# Side-chain replacements in a nanobody against an RCK N-terminal domain-containing protein

The target was an RCK N-terminal domain-containing protein, possibly a single domain of it: MLIFGHPLINMQKFSHYKNIFIKTNVNCFDYNEQNIKSAKEEKVDFAIYVKNDDEVLLSNALGAKYILIEDENLAKIASKMAEFYMFDSKILFLLDNLENNLKKAYELSVDGVCLKSHIRQS

Starting nanobody, numbered sequentially along the chain: EVQLLESGGGEVQPGGSLRLSCAASGFAISTYLMSWYRQAPGKQREWVSIILTSGNTIYAESVKGRFTISRDNAKNTLYLQMSSLRAEDTAVYYCARSDFSGLGGDAGVKTYWGQGTLVTVKP

All structures and binding effects described here were inferred by computation, and none was observed in an experiment.

## CDR2 and the base of CDR3

The first design made the replacements I58L/S98D in the nanobody. I58 in CDR2 had rested against target L57, L58 and A61, and S98 in CDR3 against target F84. Predicted affinity was essentially unchanged, so the starting sequence remained the parent. The new leucine kept target L57 and A61, D98 hydrogen-bonded to target Y85, and binder L33 reached target L57. These gains may have offset the lost contact with target L58.

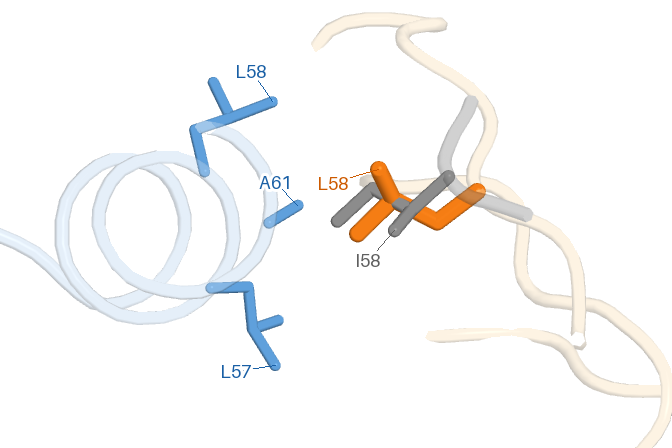
I58L beside target L57, L58 and A61, with the old side chain in gray, the new one in orange and target residues in blue. Dashes in these pictures mark polar contacts in a single prediction; only those that persist from model to model count as bonds in the text.

L52V/S98R shortened a CDR2 leucine that lay against target D54 and L58, and put arginine in place of the serine next to target F84. The design was predicted to bind far more weakly. No reliable bound arrangement emerged, leaving lost packing at 52 and crowding at 98 both plausible.

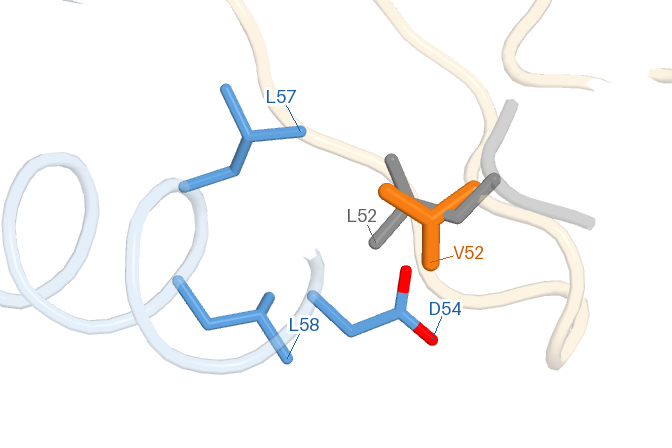
L52V with target D54, L57 and L58.

T111M lengthened a CDR3 side chain that also touched target F84. The predicted effect was neutral, and the parent was kept. Methionine still met F84, while binder L52 gained target L57 and binder S54 gained a backbone hydrogen bond with target D54. Threonine probably already supplied what packing was useful there.

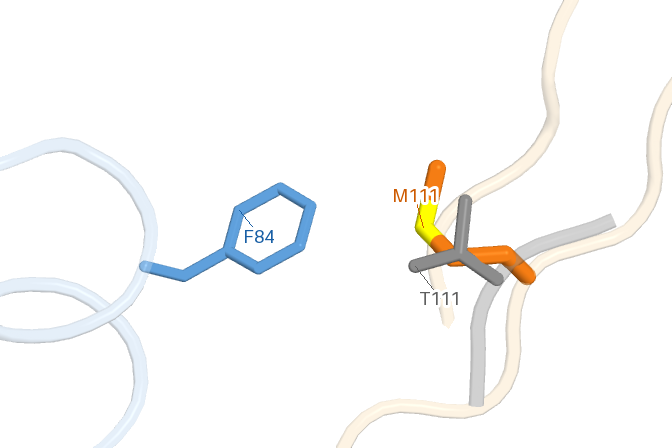
T111M next to target F84.

## The middle of CDR3 and the flanks of CDR2

In S54Y/L103T, the old serine had hydrogen-bonded to target D54, whereas the old CDR3 leucine had no lasting contact with the target. Predicted affinity increased, and this design became the parent. Y54 only grazed target D54, as T103 did target N73. Elsewhere, binder L33 and L52 picked up target L57, and binder A107 formed a backbone hydrogen bond with target K80. The benefit may have come from better seating of the loops, though neither replacement could be credited alone.

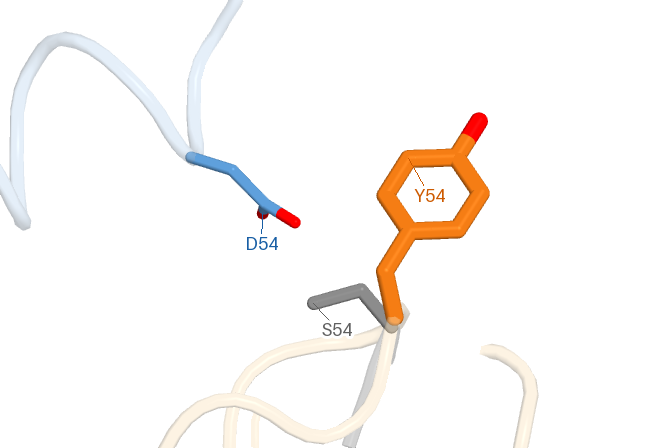
S54Y beside target D54.

F100L/T103S altered two CDR3 residues. F100 had nestled among target K80, M81, F84 and Y85, and T103 had brushed target N73. The pair was computed to be strongly unfavorable, and the complex could not be modelled with confidence. Removing a well-surrounded aromatic ring seemed a likelier cause than trimming a methyl group, but this design did not separate them.

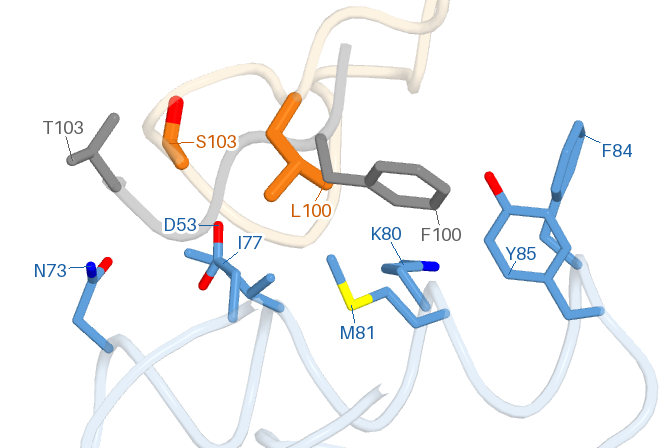
F100L/T103S laid onto the parent's pose, with target residues including N73, K80, M81, F84 and Y85.

Further along CDR3 came A107D/V109F. A107 had shared a backbone hydrogen bond with target K80, and V109 had leaned on target F84. Predicted affinity decreased sharply, with no dependable structure to inspect. Aspartate near lysine and a ring near a ring look attractive on paper, but both replacements added bulk where the loop may have needed to lie close to the helix.

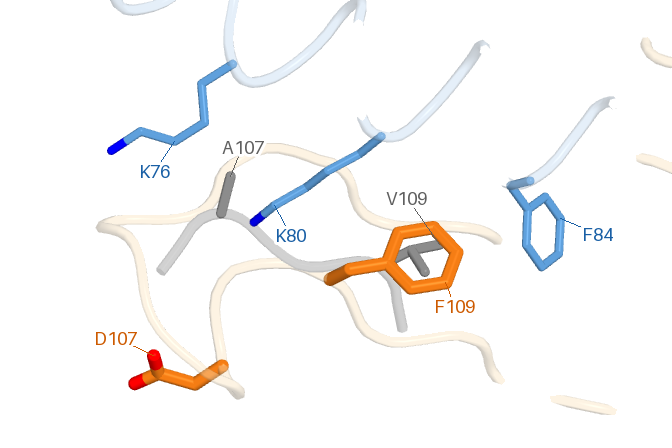
A107D/V109F with target K76, K80 and F84.

G104I/V109A enlarged a glycine that had skimmed target K76 and shrank the valine against target F84. The predicted effect was strongly negative, and the nanobody's placement became uncertain. Isoleucine might have hindered a backbone turn that glycine allowed, or alanine might have left a gap beside F84.

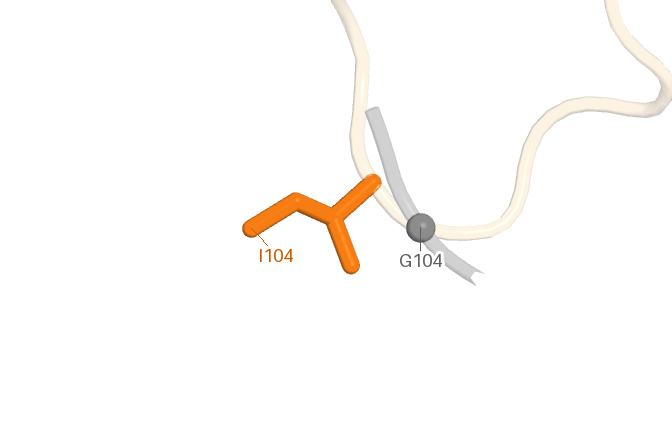
G104I laid onto the parent's pose, with no target residue near enough to draw.

I58L was then made alone, changing the branching of the side chain that met target L57, L58 and A61. This design was predicted to bind more tightly and became the parent. Of those partners, binder L58 retained only A61. Binder T53 gained a backbone hydrogen bond with target D54, and the backbone bond with target K80 moved from binder A107 to G102. Since local packing had not grown, a small shift of the whole nanobody was a possible explanation. The earlier neutral result with I58L could have reflected either the accompanying S98D or the different parent.

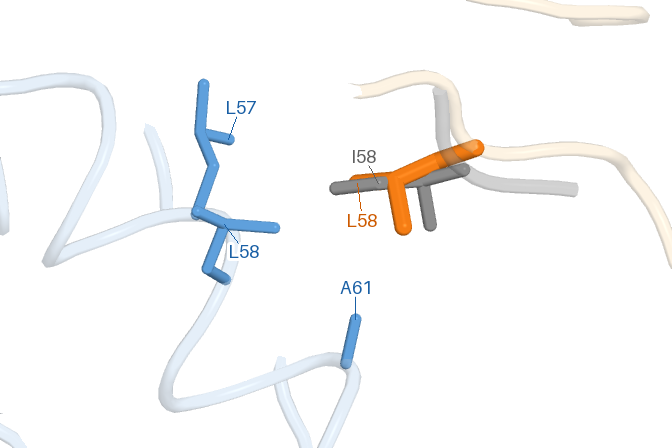
The single replacement I58L with target L57, L58 and A61.

## Around binder F100 and the patch at target L57

S98M/S101R put long side chains on either side of binder F100, with I58L carried forward. S98 had by now only a glancing contact with target F84, and S101 sat against target I77. Predicted affinity decreased steeply. There was no trustworthy complex to explain why, although the space beside the helix may have been tight, and arginine would have brought positive charge near target K80.

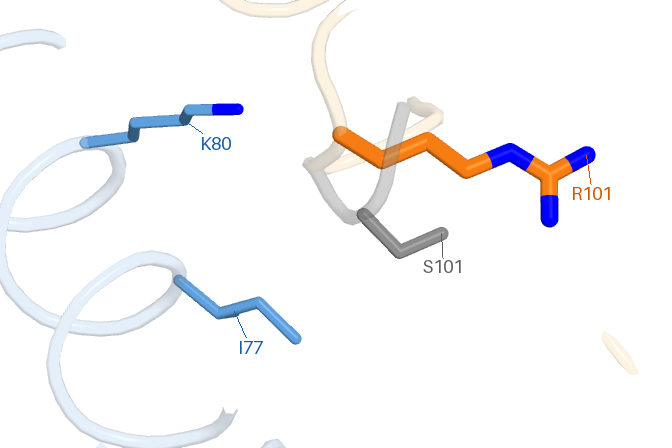
S101R laid onto the parent's pose near target I77 and K80.

L33W/L52R exchanged two leucines: L33 in CDR1 had touched target L57, and L52 had touched target D54, L57 and L58. The combination was computed to be highly unfavorable and gave no convincing binding mode. Arginine could in principle pair with D54, but a charge against two target leucines would probably be costly, and tryptophan may have been too large.

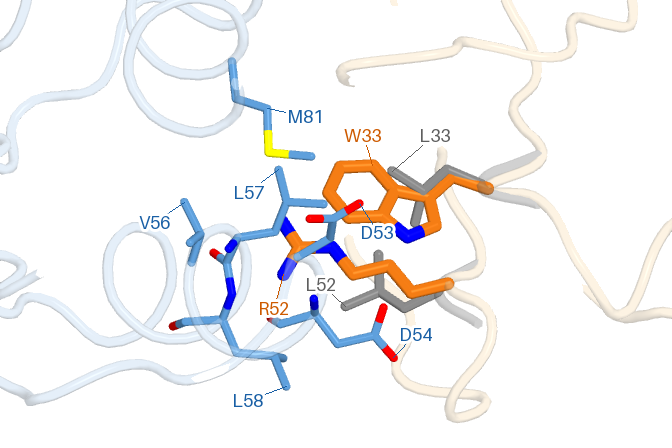
L33W/L52R laid onto the parent's pose, with target D53, D54, V56, L57, L58 and M81.

S98T/S101P replaced the serine that grazed target F84 and the serine that rested on target I77. Predicted affinity increased greatly, making this the new parent. T98 packed against F84, and P101 took part in a backbone hydrogen bond with target K80. Binder T103 gained a backbone bond with target N73 and contact with target K76, while binder A107 recovered its backbone bond with K80 as G102 lost its own. Threonine's extra methyl may have filled a small space, and proline may have held the loop in a shape suited to the helix. Their separate shares remained unknown.

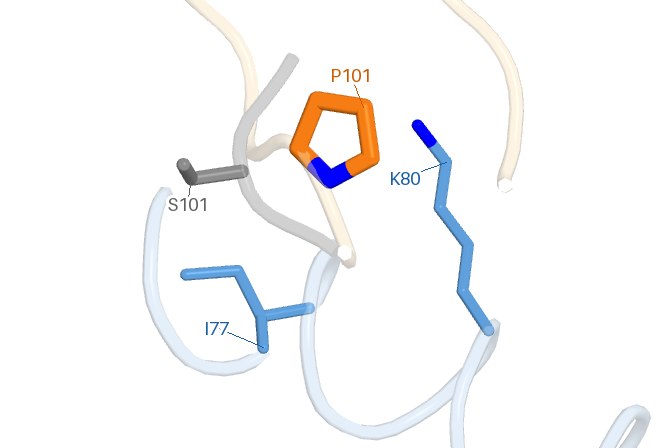
S101P with target I77 and K80.

On this parent, F100L alone swapped the ring lying among target K80, M81, F84 and Y85 for a smaller aliphatic group. The design was predicted to bind much more weakly and could not be placed reliably. Here the loss belonged to a single replacement, which suggested that F100L could also have accounted for the F100L/T103S result. Leucine was hydrophobic too, but presumably lacked the size and flat face needed beside the target's two aromatic rings.

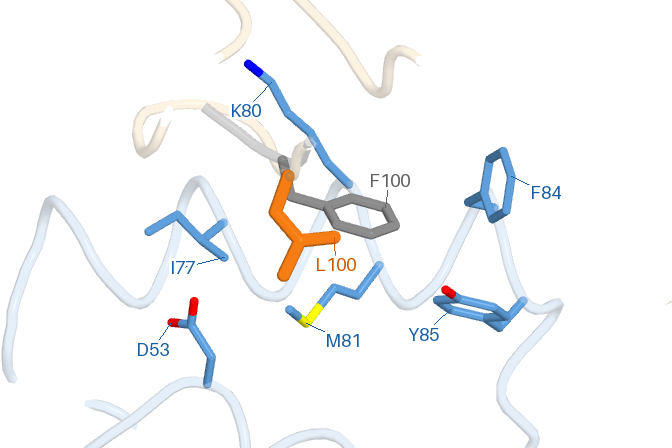
F100L laid onto the parent's pose among target D53, I77, K80, M81, F84 and Y85.

## CDR1 and CDR2 near the target's aspartates

L33R/G55D introduced opposite charges. L33 had lain against target L57, and G55 in CDR2 had lightly touched target D54. The predicted effect was negative. R33 packed against target D53 and formed salt bridges with both D53 and D54, but D55 found no steady partner and binder Y54 lost its packing on D54. The salt bridges may not have repaid the lost hydrophobic contact, or the new aspartate may have been repelled by the acidic pair.

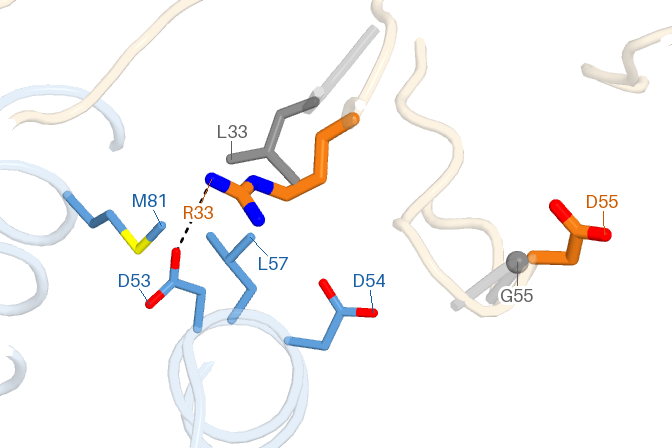
L33R/G55D with target D53, D54, L57 and M81.

S35N/L52R changed a CDR1 serine at the fringe of target Y85 together with the leucine spanning target D54, L57 and L58. Predicted affinity decreased markedly, and the bound geometry was unresolved. All three designs that replaced L52 had now fared much worse than their parents. That was consistent with a need for leucine there, though each had carried a second replacement.

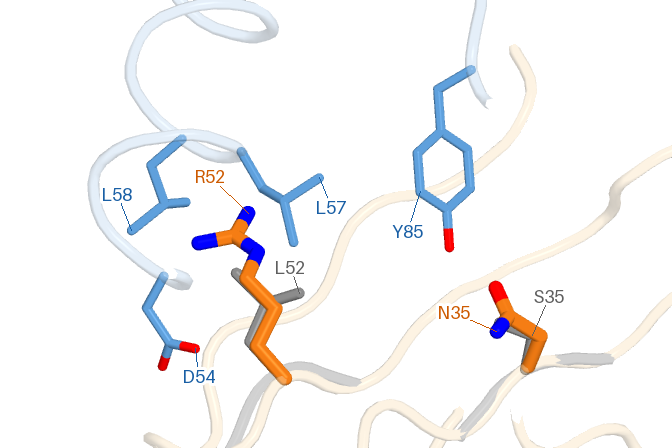
S35N/L52R laid onto the parent's pose, with target D54, L57, L58 and Y85.

## The CDR3 tip along target E72 to K80

In P101L/T103G, the proline had provided a backbone hydrogen bond with target K80. The threonine had packed against target E72 and K76 and bonded to target N73 through both backbone and side chain. The design was computed to be unfavorable. Neither L101 nor G103 kept a stable target contact, as might be expected if losing proline and adding glycine had loosened the loop.

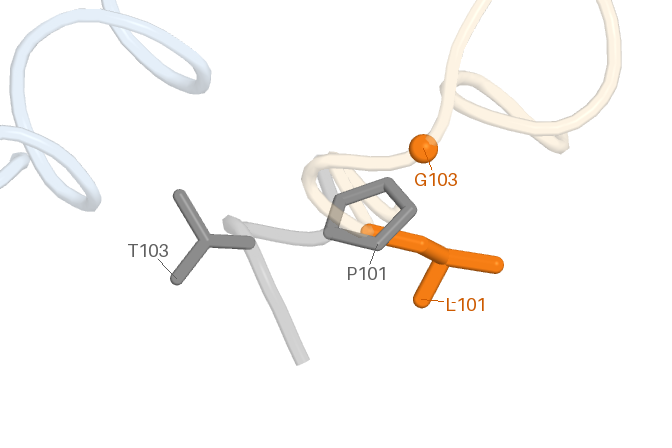
P101L/T103G with the parent laid onto the new pose and no target residue near enough to draw.

Y54S/T103G removed the same threonine from target E72, N73 and K76, along with the tyrosine that had packed against target D54 and shared a backbone hydrogen bond with it. This design was predicted to bind more weakly than the parent. S54 made backbone and side-chain hydrogen bonds with D54, but binder T53 lost its backbone bond there. G103 formed backbone bonds with target N73 and K76, perhaps because P101 still held the loop nearby. Hydrogen bonds thus survived at both positions, pointing to lost side-chain packing as a likely cost.

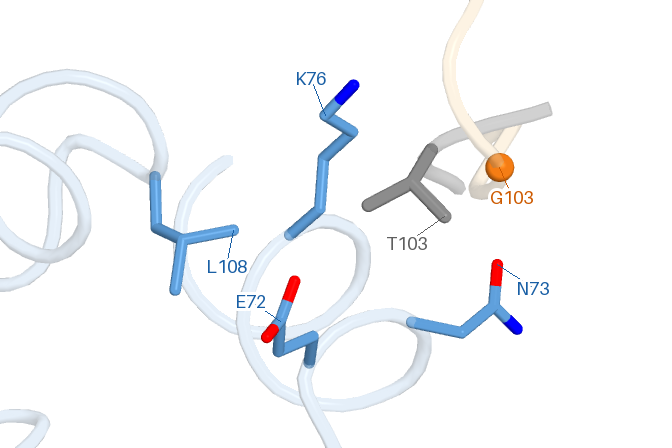
T103G with target E72, N73, K76 and L108.

## The interface as a whole

The best design carried S54Y/I58L/S98T/S101P/L103T. It was predicted to bind far more tightly than the starting nanobody, and its interface was modelled with confidence.

Its sequence was: EVQLLESGGGEVQPGGSLRLSCAASGFAISTYLMSWYRQAPGKQREWVSIILTYGNTLYAESVKGRFTISRDNAKNTLYLQMSSLRAEDTAVYYCARTDFPGTGGDAGVKTYWGQGTLVTVKP

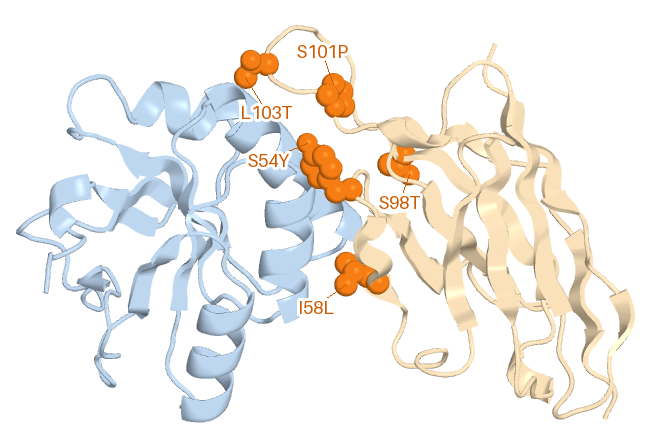
The whole complex, with the target in pale blue, the nanobody in pale orange and side chains that differ from the start as orange spheres.

The predictions favored a binder that laid CDR3 closely along the target helix running from E72 to Y85. The clearest requirement was binder F100, whose ring sat among target K80, M81, F84 and Y85 and for which leucine was no substitute. Around it, the preferred residues were compact: T98 and V109 against target F84, P101 and A107 making backbone bonds with target K80, and T103 both packing and hydrogen-bonding near target N73. Those preferences came from paired replacements and were less certain individually.

On the target's other patch, from D54 to A61, the predictions favored leucines at binder positions 33, 52 and 58, with binder T53 and Y54 engaging target D54 and binder N56 resting on target L58. They argued against designs with arginine at binder 33, 52, 98 or 101, even where salt bridges formed, and against those with added bulk at 104, 107 or 109 or glycine at 103. Overall, predicted binding was best with snug hydrophobic packing and a CDR3 shaped to make backbone hydrogen bonds along the helix.